Designing a nanobody against the GntR-family regulator YhcF

How can a binder grip a mostly helical surface where greasy side chains lie among charged ones? Covering the first kind sheds water favorably, while burying the second without a partner costs energy. That is the problem posed by YhcF, a DNA-binding transcriptional regulator from Bacteroidota.

Target sequence: MEFQNGKSIFLQIADSITDKVVNGEFPAGKKIPSVRELAAEMGVNPNTIMRTYSELQAMNIIENQRGIGYFVNENAPKIILESKREEFFKQILPEFLKQAQLLGISATELKKHIEKIN

Starting nanobody: QVQLVESGGGLVQPGGSLRLSCAASGFTKDVLLQGWFRQDPGKEREFVAALIISPSMTAYADSVKGRFTISRDNAKNTLYLQMNNPKPEDTAVYYCARGRRFFPVTEPENYDYWGQGTQVTVSS

This is the structural model for those sequences.
Amino acid sequence: MEFQNGKSIFLQIADSITDKVVNGEFPAGKKIPSVRELAAEMGVNPNTIMRTYSELQAMNIIENQRGIGYFVNENAPKIILESKREEFFKQILPEFLKQAQLLGISATELKKHIEKIN
Amino acid sequence: QVQLVESGGGLVQPGGSLRLSCAASGFTKDVLLQGWFRQDPGKEREFVAALIISPSMTAYADSVKGRFTISRDNAKNTLYLQMNNPKPEDTAVYYCARGRRFFPVTEPENYDYWGQGTQVTVSS
Repeated sequence: MEFQNGKSIFLQIADSITDKVVNGEFPAGKKIPSVRELAAEMGVNPNTIMRTYSELQAMNIIENQRGIGYFVNENAPKIILESKREEFFKQILPEFLKQAQLLGISATELKKHIEKIN
Repeated sequence: QVQLVESGGGLVQPGGSLRLSCAASGFTKDVLLQGWFRQDPGKEREFVAALIISPSMTAYADSVKGRFTISRDNAKNTLYLQMNNPKPEDTAVYYCARGRRFFPVTEPENYDYWGQGTQVTVSS
């Protein structure tokens, strides 16, 4: 079987939720949308959101307070940011640089594009 | 060439213990996600446990929580699964795996490298 046209829906949802924790859209110590609310917002099956929340809870990124909802743990943004930075520098950046070298893209040309980040 | 090799499987009695090892070789860079899965014939691979290296975090399937412990020896580049109080339903082929992404940990598709597996049989 071939994975066609990108990542699975589950992986894309997982990325979206962890990005929201890092960027402060889901603030540390605060309640996040219910499974149903987020599923409606994203246009996906609630079971997919529930599965993602279960994994985040198993990793101690969020916790369920019975009868109230899910909350982002106080250390979650720091933990996720550290993991995402490690992933970037150990996996994403080296592969990007190998591709740039393969394509003959100069450091001067890369600097021009990097300046657009600021 | 990267390789993961499991060892330490075998026959164990209920209430006993067994320690699985996963030796890694050929990796030129550290890999963030390391885990254990298991599989019965004709079934999908089932998540058992995972370790995220930085920051250090662990996750366990509900069925093994409190009985199994995942750990790592950085110096030996070896991942372990300590299986305490195994039950007959823990009988399976156990696989170690490594993934370049830290999340999600329970999905086999998030793991890029796999061992060949080691059989664990829990007699009753």

Every structure and outcome here is a computer prediction, and no binding was measured. Numbering runs sequentially along each chain rather than following an antibody scheme. Edited residues always belong to the nanobody, whose binding loops are CDR1, CDR2 and CDR3.

1. Would leucine in place of Phe103 be a step backward for this binder? Yes, predicted binding worsens. In CDR3, the phenylalanine rests against target Ala14, Thr18, Thr52, Glu55, Leu56 and Met59. The variant cannot be placed reliably, perhaps because leucine covers less of this patch. The starting design stays.

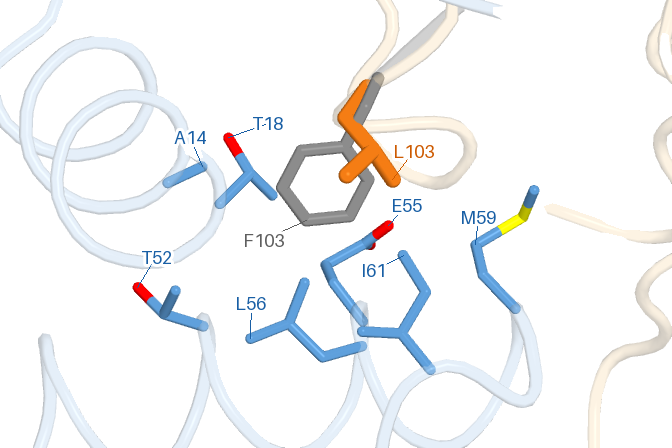
Leucine in place of Phe103 near target Ala14, Leu56 and Met59, with the old side chain gray, the new one orange and target residues blue. These views use one predicted model apiece and draw its polar contacts as dashes; the text follows the consensus of the predictions, so the two can differ.

2. What is the binding outcome of tryptophan in place of Phe102? A predicted improvement, and the edit is kept. The old CDR3 ring meets target Met59, Ser83 and Lys84. Tryptophan gives up Lys84 but reaches Thr18, Ile61 and Ile80, and its backbone hydrogen-bonds to target Glu87. The larger ring probably buries more nonpolar surface.

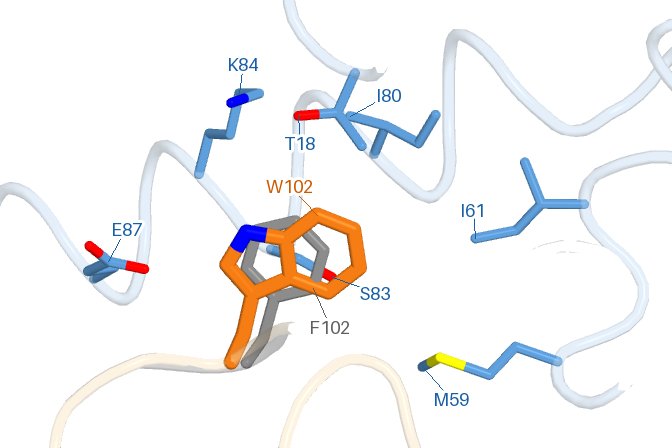
Tryptophan in place of Phe102, with target Thr18, Met59, Ile61 and Ile80.

3. Is the variant with glycine in place of Pro104 an improvement over the best design so far? No, it is predicted to be a large step backward. This CDR3 proline lies against target Phe10 and Leu11, and with glycine no dependable binding arrangement emerges. Losing both a nonpolar ring and a restraint on the backbone may be responsible.

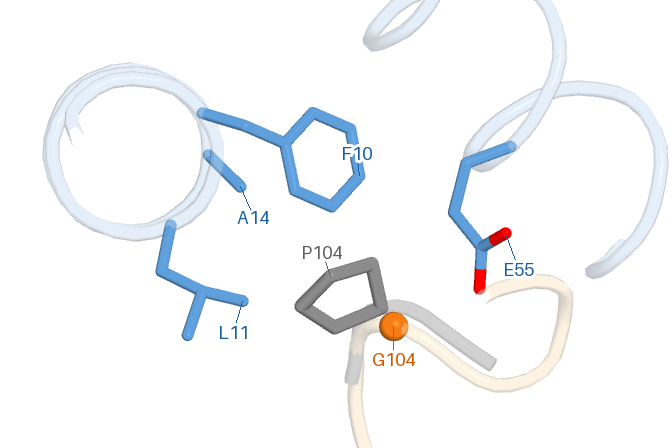
Glycine in place of Pro104, with target Phe10 and Leu11.

4. Does the variant with serine in place of Asp30 and leucine in place of Phe103 show enhanced affinity? No, predicted affinity is greatly diminished. Asp30 in CDR1 forms a salt bridge with target Lys90, which serine cannot do, and Phe103 covers the patch around target Leu56. The variant's placement is uncertain, and this result alone cannot divide the blame.

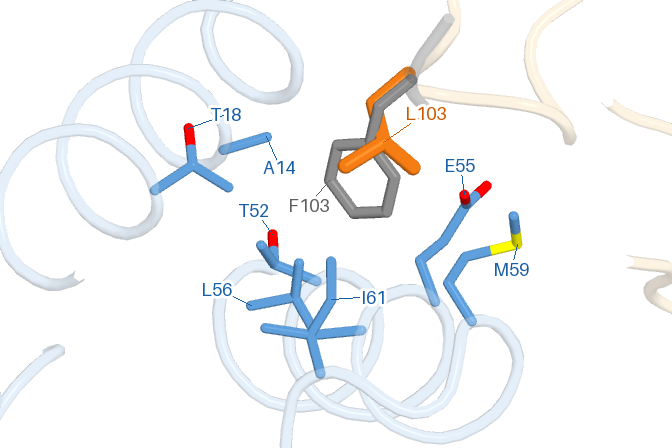
Leucine in place of Phe103, with target Ala14, Thr18, Leu56 and Met59.

5. What is the impact of leucine in place of Phe103 alone, now that Trp102 is present? Computed binding strength decreases. Leucine only grazes target Leu11, Thr18, Glu55, Leu56 and Met59, and the binder's Trp102 loses its contact with target Met59. In this setting, the flat ring seems to fit better and to support its neighbor.

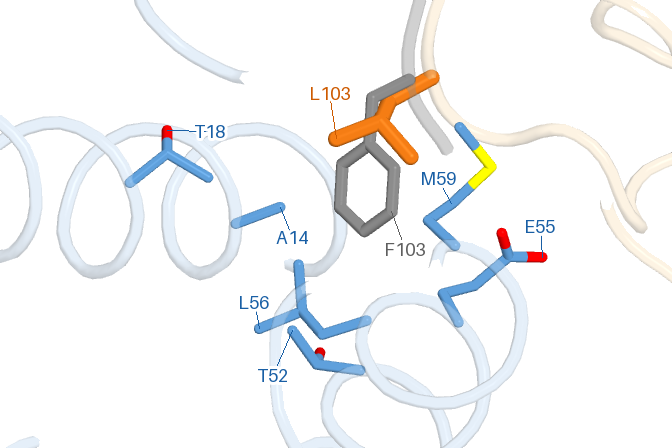
Leucine in place of Phe103, beside target Glu55, Leu56 and Met59.

6. Would leucine in place of Ile52, with alanine in place of Thr58, be a step backward? No, it is a predicted step forward, and both edits carry on. These CDR2 positions only brush target Met59 and Ala58, respectively, before and after, with leucine also skimming target Ser83. Elsewhere, binder Leu32 gains target Gln91 and binder Ala59 gains target Ala58, while some CDR3 packing is lost. The contacts offer no clear explanation.

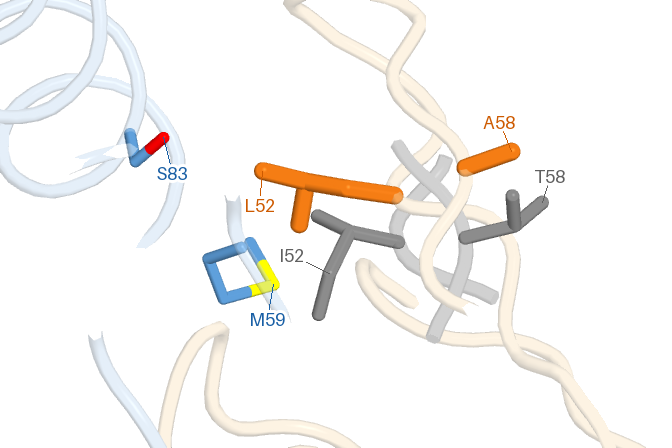
Leucine in place of Ile52 and alanine in place of Thr58, with target Met59 and Ser83.

7. What is the binding outcome of glycine in place of Pro104 on this updated design? A predicted reduction. Proline here presses against target Phe10 and Glu55, which glycine scarcely reaches. Binder Phe103 picks up contact with target Phe10, apparently too little to compensate.

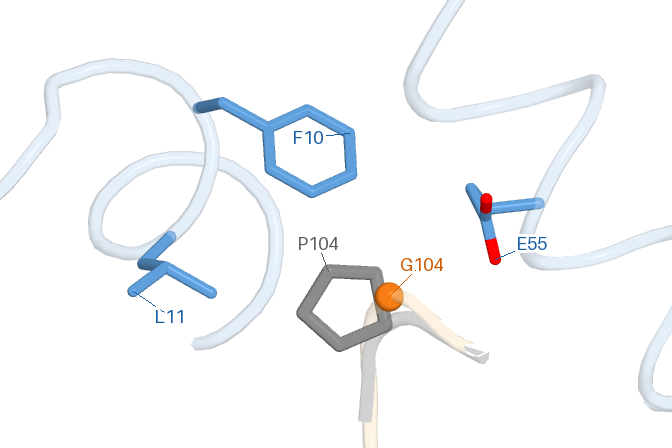
Glycine in place of Pro104, with target Phe10, Leu11 and Glu55.

8. Is the variant with alanine in place of Ser54 an improvement? No, it is predicted to be on par, and serine stays. Either small CDR2 residue sits against target Glu86, so the hydroxyl appears to add little.

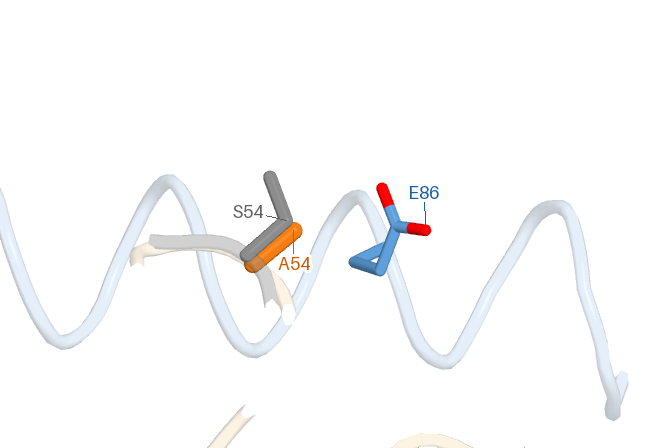
Alanine in place of Ser54, beside target Glu86.

9. Does serine in place of Lys29 enhance affinity? No, predicted affinity is comparable, and the edit is not adopted. The CDR1 lysine forms a salt bridge with target Glu95, whereas serine makes no lasting contact. A charge pair at the rim may be worth little because water competes for both partners.

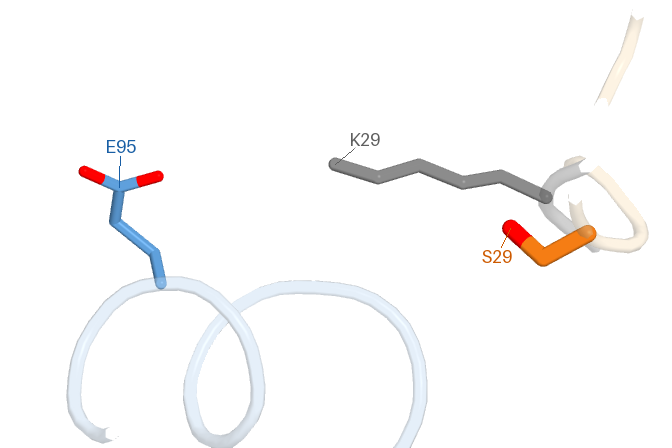
Serine in place of Lys29, with target Glu95.

10. What is the impact of arginine in place of Leu32, threonine in place of Met57 and methionine in place of Phe103? Modelled binding strength decreases. In CDR1, arginine hydrogen-bonds to target Ser83 and keeps leucine's contact with Glu86, but loses Glu87 and Gln91. In CDR2, threonine hardly reaches target Met59 and Ile79, where methionine had packed. Met103 retains target Ala14 and Met59 but loses Glu55 and Leu56. Any of these losses could contribute.

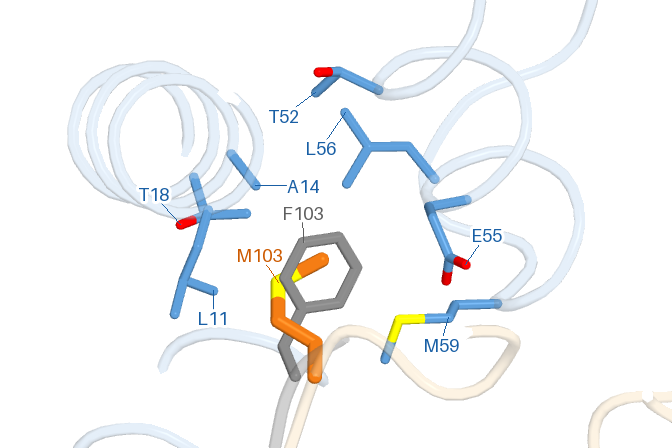
Methionine in place of Phe103, with target Ala14, Glu55, Leu56 and Met59.

11. Would serine in place of Leu52, asparagine in place of Trp102 and tyrosine in place of Val105 be a step backward? No, the prediction is closer to standing still, and none is kept. Ser52 loses leucine's faint contacts. Asn102 trades tryptophan's broad packing for a hydrogen bond to target Ser83, retaining the backbone bond to Glu87. In CDR3, Tyr105 keeps the backbone bond to target Glu55 and leans on it instead of Met59. The new contacts may offset the lost ones.

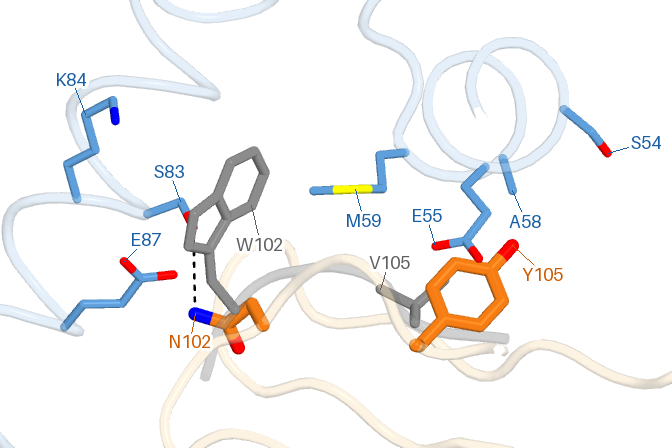
Asparagine in place of Trp102 and tyrosine in place of Val105, with target Glu55, Met59, Ser83 and Glu87.

12. What is the binding outcome of proline in place of Asp30 and glycine in place of Ala59? No meaningful shift is predicted, so neither is adopted. Proline forfeits the salt bridge with target Lys90 but still packs there and keeps the backbone bond to Gln91. In CDR2, glycine loosens the contact with target Ala58, while binder Tyr60 gains a backbone-to-backbone hydrogen bond to it. The salt bridge seems dispensable here.

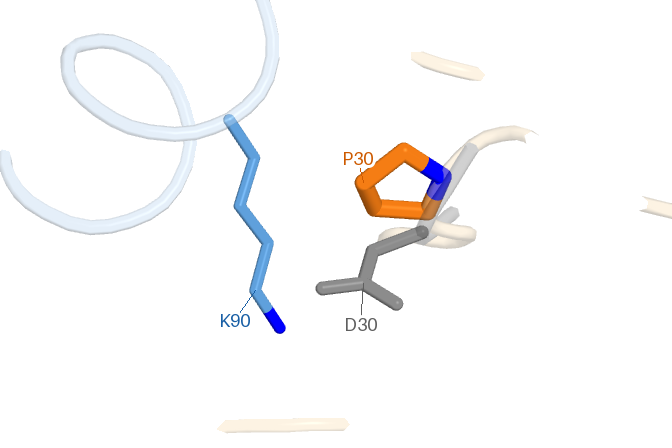
Proline in place of Asp30, beside target Lys90.

13. Is the variant with aspartate in place of Ala59 and leucine in place of Arg101 an improvement? No, it is predicted to fall far behind, with no trustworthy placement. Arg101 in CDR3 touches target Leu11 and forms salt bridges with Asp15 and Glu87, charges that leucine cannot balance. Aspartate also introduces a charge where alanine met target Ala58. Either edit could be costly.

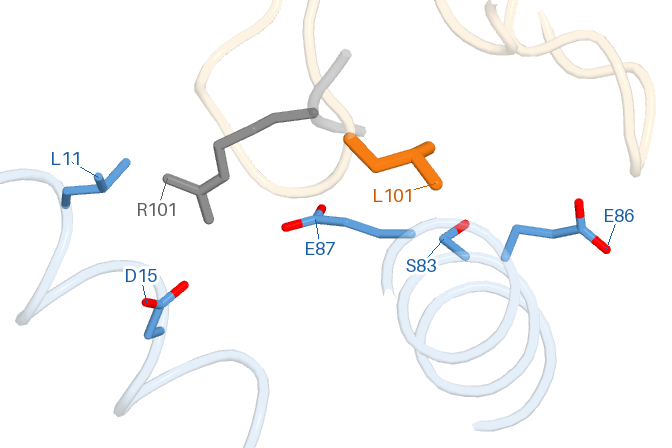
Leucine in place of Arg101, overlaid on the earlier design's pose, with target Asp15 and Glu87.

14. Does glutamate in place of Trp102 enhance affinity? No, predicted affinity is diminished. The nanobody shifts position, and glutamate merely brushes target Leu11, abandoning tryptophan's contacts with Met59, Ile61, Ile80 and their neighbors. A negative charge probably suits neither those greasy residues nor nearby target Glu87.

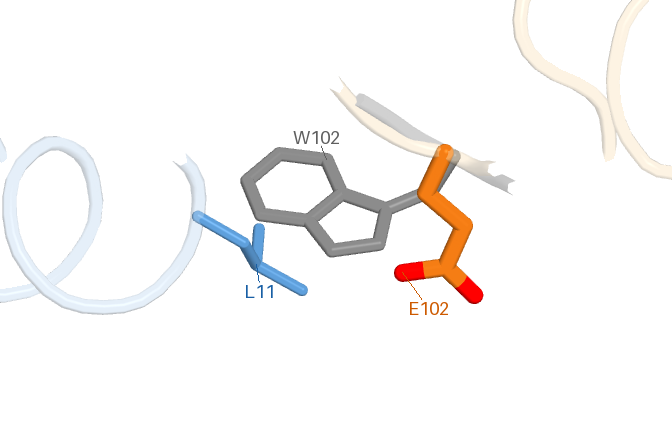
Glutamate in place of Trp102 near target Leu11, with the old binder overlaid on the new pose.

15. What is the impact of isoleucine in place of Val31, alanine in place of Ser54 and leucine in place of Thr106? Predicted binding strength increases, and all three are kept. In CDR3, leucine gives up a hydrogen bond to target Glu55, retains the backbone one, and extends its packing to target Ser54 and Ala58. Ile31 in CDR1 grazes target Lys90 instead of Gln91, and Ala54 stays against target Glu86. Leucine's wider coverage is a plausible cause, though it is not tested alone.

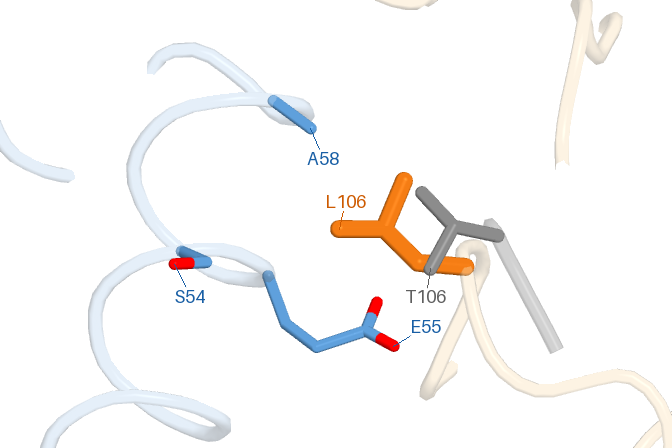
Leucine in place of Thr106, with target Ser54, Glu55 and Ala58.

16. Would leucine in place of Phe103, glycine in place of Pro104 and aspartate in place of Glu107 be a step backward? No, predicted binding holds about level, and the best design so far stays. Leu103 packs against target Ala14 and Asp15, leaving Glu55, Leu56 and Met59. Gly104 swaps proline's packing for a backbone hydrogen bond to target Glu55. Asp107, also in CDR3, keeps the salt bridge with target Arg51 while no longer crowding Glu55's negative charge. That relief may offset the lost packing, but the earlier costs of the first two edits evidently depend on context.

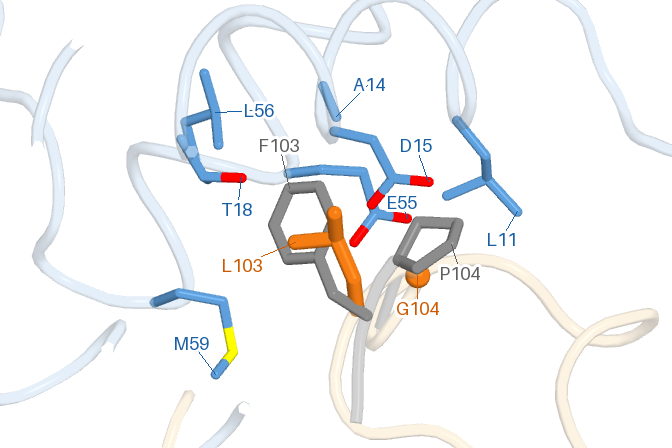
Leucine in place of Phe103 and glycine in place of Pro104, with target Ala14, Asp15 and Glu55.

17. What is the binding outcome of methionine in place of Gln34? A predicted improvement, and the edit is kept. Neither side chain at this CDR1 position makes steady contact with the target, and some contacts elsewhere disappear. The interface does not explain the gain, which might arise within the nanobody.

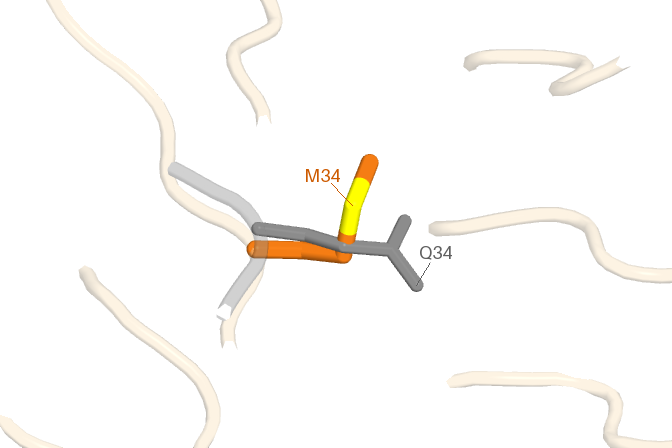
Methionine in place of Gln34, with no target residue near enough to draw.

The last variant is the best overall, with a confidently modelled interface and far better predicted binding than the start. It carries Ile31, Met34, Leu52, Ala54, Ala58, Trp102 and Leu106.

Final nanobody: QVQLVESGGGLVQPGGSLRLSCAASGFTKDILLMGWFRQDPGKEREFVAALLIAPSMAAYADSVKGRFTISRDNAKNTLYLQMNNPKPEDTAVYYCARGRRWFPVLEPENYDYWGQGTQVTVSS

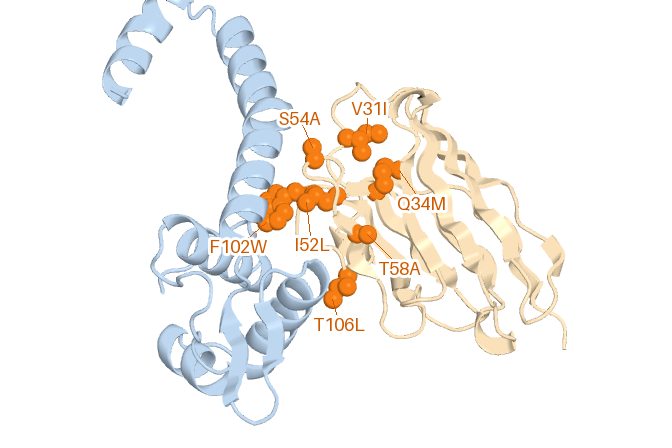
The final complex, with the target pale blue, the binder pale orange and side chains that differ from the start as orange spheres.

What does this target want from a binder? The predictions favor a CDR3 with a nonpolar center: tryptophan at 102 against target Ile61 and Ile80, phenylalanine at 103 over Ala14, Leu56 and Met59, proline at 104 on Phe10 and Leu11, and probably leucine at 106. Around it, the best design pairs Arg101 with target Asp15 and Glu87, sets an acid at 107 against target Arg51, and hydrogen-bonds its backbone to target Glu55. Binder Leu32, Pro55 and Met57 add outer packing, while the salt bridges from 29 and 30 appear optional.

The predictions argue against a negative charge at 102, and against replacing Arg101 with leucine while adding an acid at 59. Leucine at 103 and glycine at 104 are also best avoided alone, although they break even when combined with aspartate at 107 on a later design.